The antibody covers a largely helical surface of a glutaredoxin from Pasteurellaceae. One helix presents an arginine among polar and hydrophobic neighbours, a short loop leads into it, and a second helix offers an isoleucine.

Target sequence: MLVEIYGCLSCLYCVRAKQLAEKMAIELADFEFKFIDMIAEGISKQDLAVRVGKAVDTVPQIFLDDQAVGGCTEFQQLVKQKFDIEL

Starting antibody Fv: VH: QVQLVQSGAEVKKPGASVKVSCKASGYTFTDFAIHWVRQAPGQGLEWMGYIDPFSSETKYNEKFKGKATMTSDTSASTAYMELSSLRSDDTAVYYCARLRTPFDDDDEYWGQGTTVTVSS VL: DIVMTQSPSTLSASVGDRVTITCKASQSVRKVLAWYQQKPGKAPKLLISDADTLESGVPSRFSGSGSGTEFTLTISSLQPDDFATYFCQQDYQLPFTFGQGTKLEIK

The predicted pose of the binder on its target:
Amino acid sequence: MLVEIYGCLSCLYCVRAKQLAEKMAIELADFEFKFIDMIAEGISKQDLAVRVGKAVDTVPQIFLDDQAVGGCTEFQQLVKQKFDIEL
Amino acid sequence: QVQLVQSGAEVKKPGASVKVSCKASGYTFTDFAIHWVRQAPGQGLEWMGYIDPFSSETKYNEKFKGKATMTSDTSASTAYMELSSLRSDDTAVYYCARLRTPFDDDDEYWGQGTTVTVSS
Amino acid sequence: DIVMTQSPSTLSASVGDRVTITCKASQSVRKVLAWYQQKPGKAPKLLISDADTLESGVPSRFSGSGSGTEFTLTISSLQPDDFATYFCQQDYQLPFTFGQGTKLEIK
């Protein structure tokens, strides 16, 4: 299971999403995550909109096994529901 | 309307400590980081770090680790910065701010500044 | 740390002049650069984000340009309210860093 988090480290919700993924990596077997720094990689919200299939208004944008989850709030809700993990 | 209101000016002797407060209003306090920025007399701005009021997680500029301690009280919607072991070169205006970040469309807000003077 | 270097340090100009301030970064910050205005005794005010995006309520005579390591702030027709100190800031990576400032004075 792979989580990809697109964002920047100066963004509070991006840091919160990363912290949740770090906790998941401790508590779940066969779990990996990547944090993709959009600034360092030169990735725009428009670039992400192509992958998401709709306009991207906020960061972070999270993918679980290549499926768009949404932002930090959606990610927190999904993880709580599926794994009973929260910050 | 969003406001950040800081505590008043402080005069301290070397070796003392000071705690500056930053009271936030007009928004949900736990939704945004509070940053601290200092400005020595006649000089430029230095970013000191931030606190996440939701988790109490902090990020410090390495230059200020061990000098500054950032905390918050969510029930009072207030962030704090304590400076320890004060020296004359800690004399500055200290700002709290809700800074804008990349990809963010929200406005940026600054406190009025708190002057800390350290003299013998 | 990314060092931000502004030029000039002081600029004397008259009302109506076109004014240009330069900021250089010690390494690429892409377009992740802000410009601030500060008047004596006041907190800094954000004018421009992302090198060229004018913030809400900022007069259209202000503009920014550049990417990578070189950036400019331009005031197309200087007004009395524009005499202040100007700072660039990178928010590309931590720690955030500011230029030393450019003081814009009336001639």

Antibody residues are marked HC (heavy chain) or LC (light chain) and numbered sequentially along each chain. Unmarked residues belong to the target. At the start, CDR-H1 and CDR-H2 face L12, Y13, R16 and Q19, while CDR-H3 and the light chain gather around S10 and I39. All structures and outcomes here are computed, and none has been measured in a lab.

## Design 1: HC E57S

HC E57, in CDR-H2, hydrogen bonds to target Q19. What happens with a shorter, neutral serine?

Prediction: Modelled affinity increases, and this becomes the working design. Serine keeps the bond to Q19, while HC P102 loses contact with target C8. The contacts do not explain the gain.

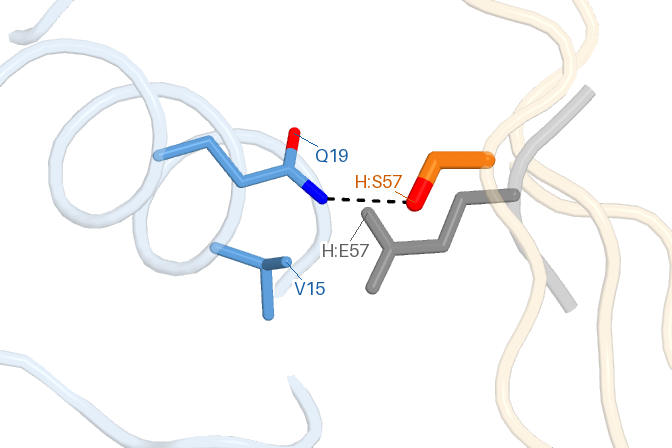
HC E57S beside target V15 and Q19, with the old side chain gray, the new one orange and target residues blue. The close-ups each come from a single predicted structure, whose polar contacts are dashed; the text goes by what most predictions agree on, which may be fewer bonds.

## Design 2: HC F54E

HC F54, also in CDR-H2, rests against target R16. How does glutamate compare?

Prediction: Predicted affinity increases sharply, and the substitution is kept. Glutamate still lies against R16 and adds a salt bridge, so pairing with the arginine's positive charge probably accounts for the gain.

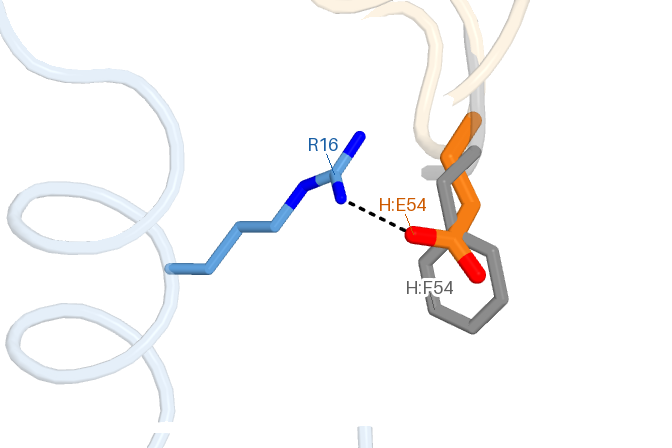
HC F54E next to target R16.

## Design 3: HC E54Y

HC E54 now touches target R16 and pairs with its charge. What does tyrosine do here?

Prediction: There is a large decrease in predicted affinity, so glutamate stays. Tyrosine contacts R16 but gives up the salt bridge, apparently with nothing to compensate.

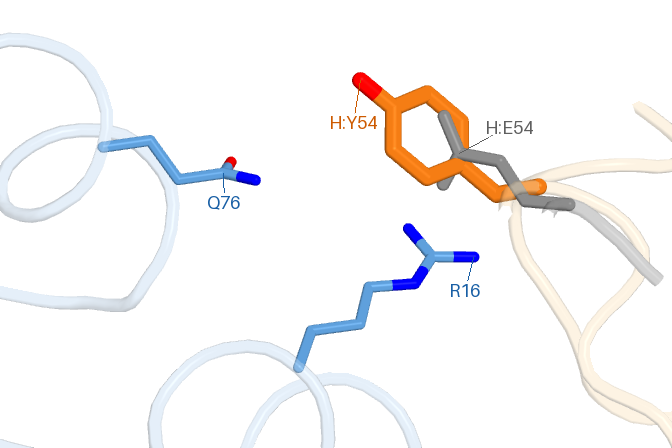
HC E54Y with target R16 and Q76.

## Design 4: HC T101Y

In CDR-H3, HC T101 sits against S10 in the target loop. What comes of a much larger tyrosine?

Prediction: Computed affinity decreases steeply, and threonine remains. Tyrosine reaches S10, C11 and L12. Elsewhere, LC V32 gains contact with I39 and LC R30 leaves G42. The ring may crowd the loop, a reminder that touching more residues need not mean fitting better.

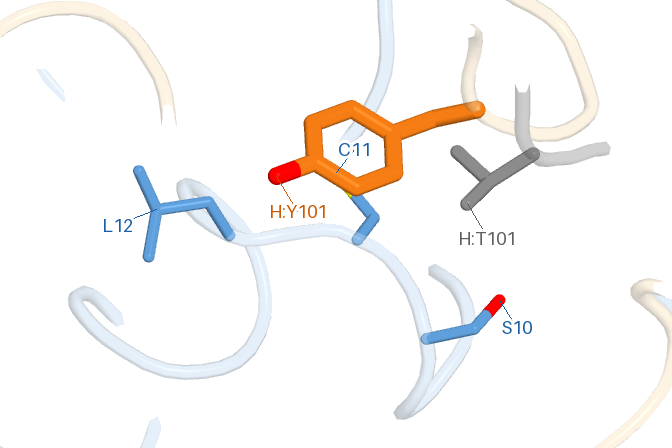
HC T101Y alongside target S10, C11 and L12.

## Design 5: HC D52G

HC D52, in CDR-H2, touches target L12 and forms a salt bridge with R16. What if glycine removes its side chain?

Prediction: Predicted affinity decreases, and the substitution is dropped. The antibody shifts, leaving glycine just grazing L9. New contacts form with L9, S10 and L12, but HC T30 and HC D31 lose their hydrogen bonds, and HC E54 stops packing against R16. The aspartate seems to help set the antibody's position.

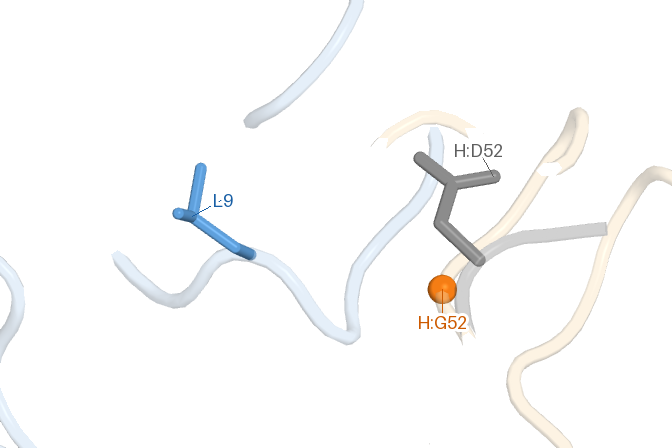
HC D52G near target L9, with the earlier antibody laid onto the new pose.

## Design 6: HC F32M

HC F32, in CDR-H1, only brushes target L12. How does a flexible methionine fare?

Prediction: The result is a decrease in predicted affinity, so phenylalanine stays. Contact with L12 remains marginal and offers no explanation. The ring might instead support the shape of its own loop.

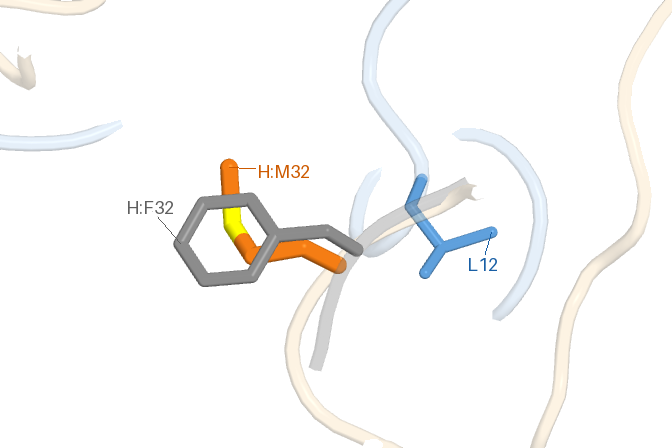
HC F32M near target L12.

## Design 7: HC D31L

Next door in CDR-H1, HC D31 hydrogen bonds to target Y13. What is the effect of a nonpolar leucine?

Prediction: Modelled affinity decreases greatly, and aspartate is retained. Only a backbone hydrogen bond links this position to Y13. Leucine may be too greasy for a spot that suits a polar group.

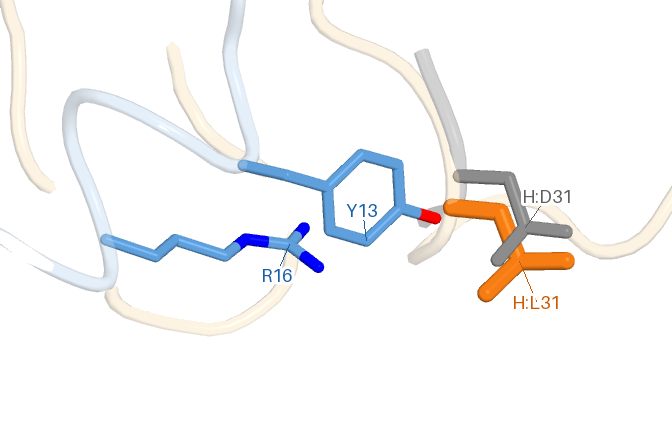
HC D31L with target Y13 and R16.

## Design 8: HC F32L

What if HC F32, with its faint contact to target L12, becomes leucine?

Prediction: A large decrease in predicted affinity leaves the working design unchanged. Leucine also skims L12, and LC V32 picks up contact with I39. Hydrophobicity alone seems insufficient here, perhaps because a branched chain cannot fill the space of a flat ring.

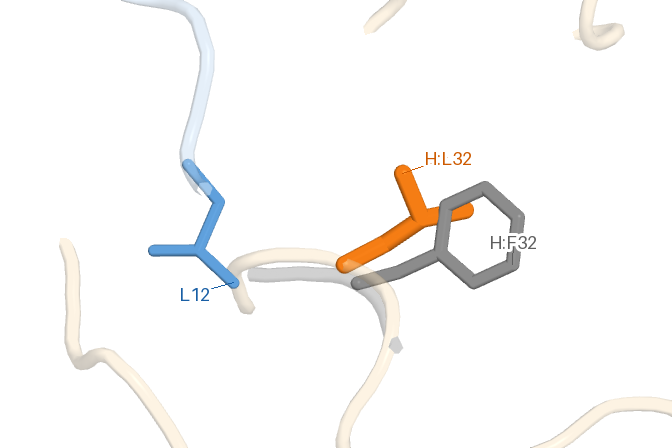
HC F32L beside target L12.

## Design 9: HC D52N

HC D52 meets target L12 and bridges to R16. How does asparagine, similar in shape but uncharged, compare?

Prediction: Expected affinity decreases sharply, so aspartate stays. This variant cannot be placed reliably on the target, leaving its contacts uncertain. Together with the glycine result, it suggests that the negative charge matters.

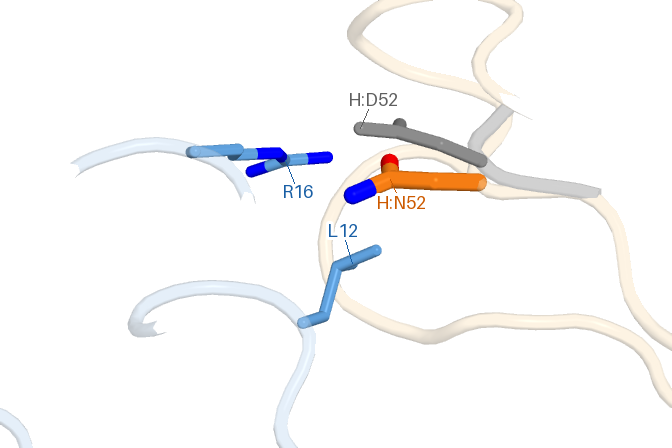
HC D52N laid onto the earlier design's pose, with target L12 and R16.

## Design 10: HC P102M

HC P102, in CDR-H3, leans on target I39. What changes with methionine?

Prediction: Predicted affinity decreases by a wide margin, and proline is kept. Methionine still touches I39, so the contacts leave the loss unexplained. Proline's constrained backbone may hold CDR-H3 in a useful shape.

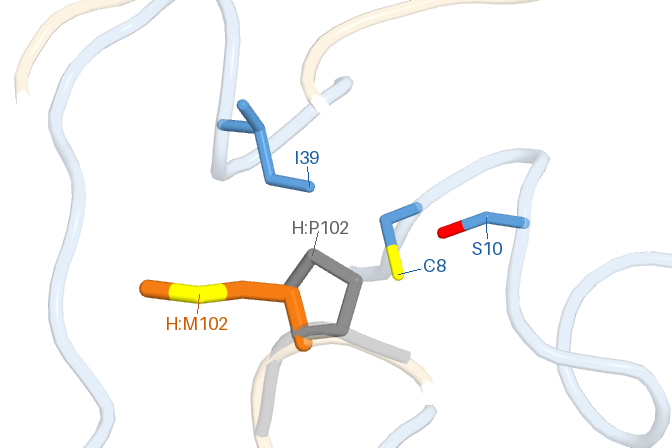
HC P102M with target C8, S10 and I39.

## Design 11: HC D31Y

What happens when HC D31, the hydrogen bond partner of target Y13, becomes a tyrosine itself?

Prediction: Computed affinity decreases, and the substitution is set aside. As with leucine, the link to Y13 runs through the backbone. The hydroxyl on a bulky ring apparently does not replace the compact acid.

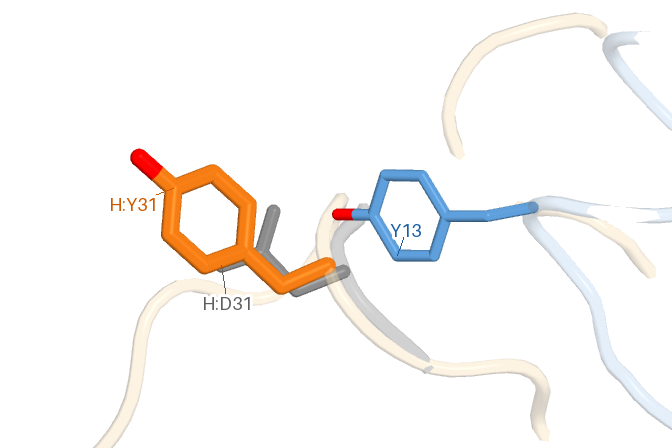
HC D31Y next to target Y13.

## Design 12: HC F32Y

HC F32 sits at the fringe of target L12. What does adding a hydroxyl to its ring do?

Prediction: Predicted affinity holds about steady, and the working design keeps phenylalanine. Tyrosine likewise grazes L12, while LC V32 gains contact with I39. This tolerance fits a structural role for the aromatic ring.

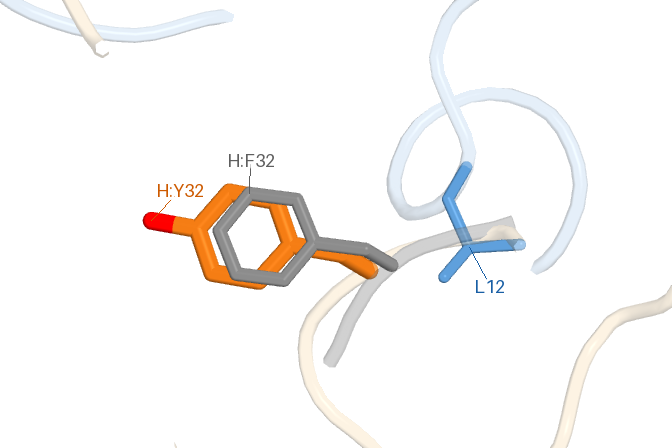
HC F32Y near target L12.

## Design 13: HC D31F

How does phenylalanine fare in place of HC D31, which hydrogen bonds to target Y13?

Prediction: Aspartate stays, because predicted affinity decreases. Again only a backbone bond to Y13 remains. Both rings cost less than leucine, for reasons the contacts do not reveal.

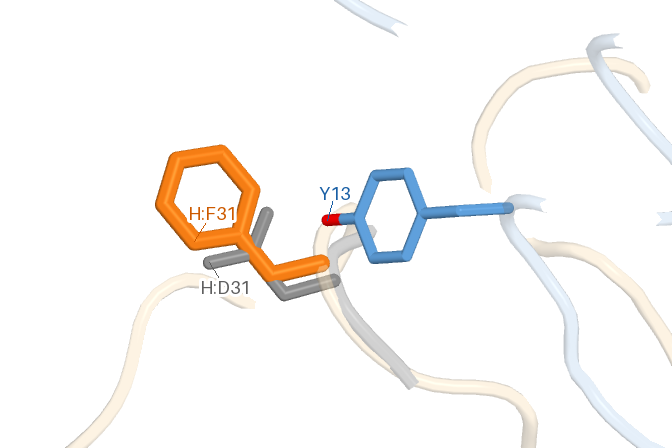
HC D31F beside target Y13.

## Design 14: HC F32V

HC F32 hardly reaches target L12. What if it shrinks to valine?

Prediction: Modelled affinity decreases steeply, and the substitution is dropped. The L12 contact stays faint, and LC V32 gains contact with I39. Valine may leave a gap where the ring supported CDR-H1.

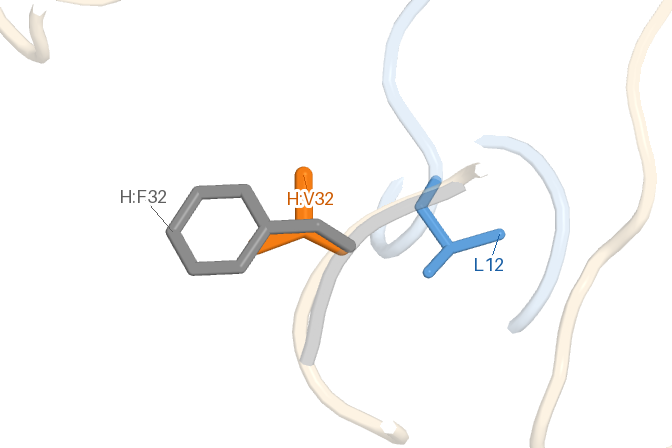
HC F32V with target L12.

## Design 15: LC V32Y

In CDR-L1, LC V32 only grazes target I39 in the working design. What does tyrosine do there?

Prediction: A large increase in predicted affinity makes this the new working design. Tyrosine settles against I39, and LC L94 gains contact with S10. Better coverage of the hydrophobic isoleucine is the likely reason. HC D31 now bonds to Y13 only through the backbone, so its side-chain bond appears dispensable here.

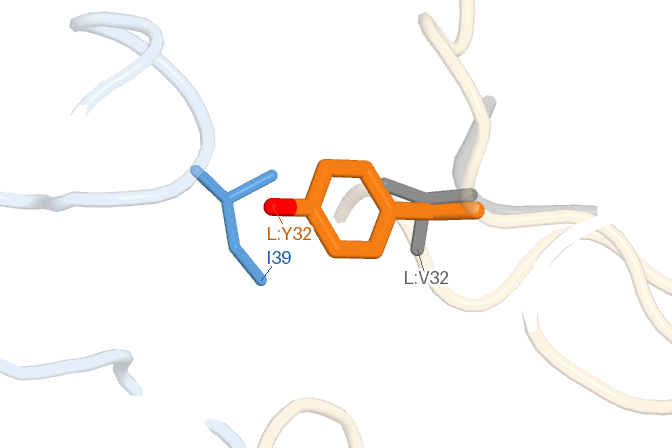
LC V32Y next to target I39.

## Design 16: LC Y92F

LC Y92, in CDR-L3, also lies against target I39. What follows from removing its hydroxyl?

Prediction: Computed affinity is essentially unchanged, and tyrosine remains. Phenylalanine touches I39 and A40, and HC D31 regains its side-chain bond to Y13. The ring probably does the work at this position.

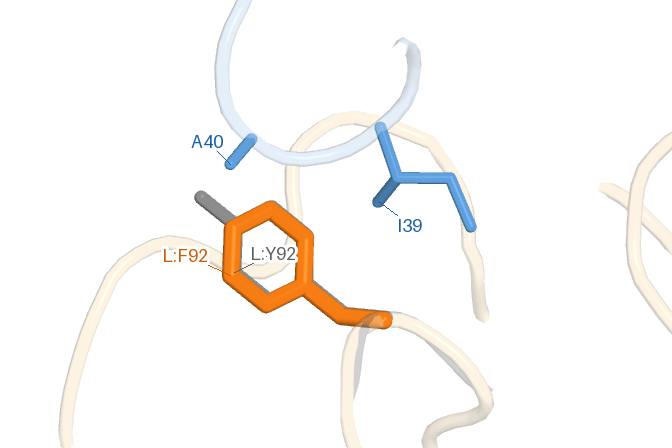
LC Y92F with target I39 and A40.

## Design 17: HC E54W

HC E54 rests on target R16 and forms a salt bridge with it. How does tryptophan compare?

Prediction: Predicted affinity stays about level, and glutamate is retained. Tryptophan loses the salt bridge but touches both R16 and L87. That wider reach may compensate where tyrosine did not, although tyrosine was tried before LC V32Y was in place.

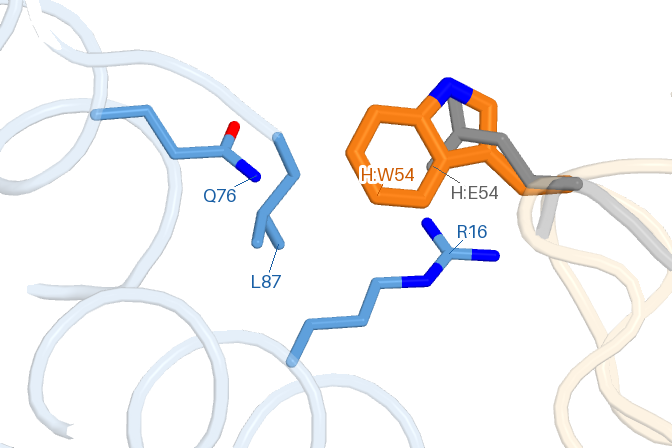
HC E54W with target R16, Q76 and L87.

## What this target wants

The best overall is design 15, which carries HC E57S, HC F54E and LC V32Y. Its predicted affinity is far above that of the start, and its interface is modelled with confidence.

Final sequence: VH: QVQLVQSGAEVKKPGASVKVSCKASGYTFTDFAIHWVRQAPGQGLEWMGYIDPESSSTKYNEKFKGKATMTSDTSASTAYMELSSLRSDDTAVYYCARLRTPFDDDDEYWGQGTTVTVSS VL: DIVMTQSPSTLSASVGDRVTITCKASQSVRKYLAWYQQKPGKAPKLLISDADTLESGVPSRFSGSGSGTEFTLTISSLQPDDFATYFCQQDYQLPFTFGQGTKLEIK

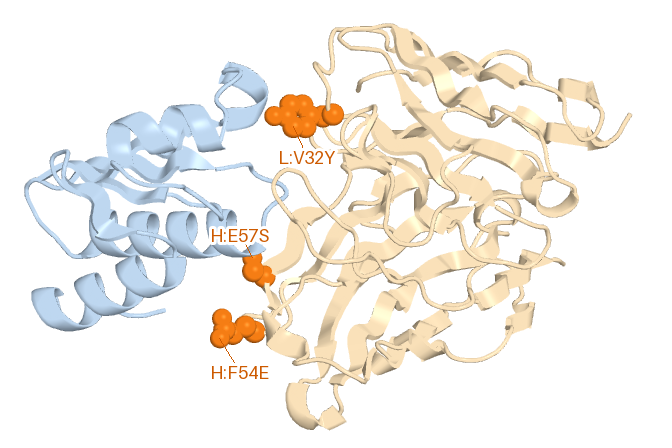
The final complex, with the target pale blue, the antibody pale orange and side chains that differ from the start as orange spheres.

Around target R16, the predictions favor acidic side chains: aspartate at HC 52 and glutamate at HC 54, where tryptophan is a comparable alternative. Nearby, they prefer a small serine at HC 57 for Q19 and aspartate at HC 31 beside Y13.

Around target I39, they favor tyrosine at LC 32, either tyrosine or phenylalanine at LC 92, and proline at HC 102. HC F103 spans target C8, M38, I39, K45 and V59, and LC R30 bonds to the backbone of I39 and A40, though neither position was varied.

The predictions argue against removing the charge at HC 52, placing phenylalanine or tyrosine at HC 54, making HC 31 large and hydrophobic, or replacing the compact HC T101 with a bulky ring beside S10. They also favor keeping HC 32 aromatic, even though it scarcely meets the target.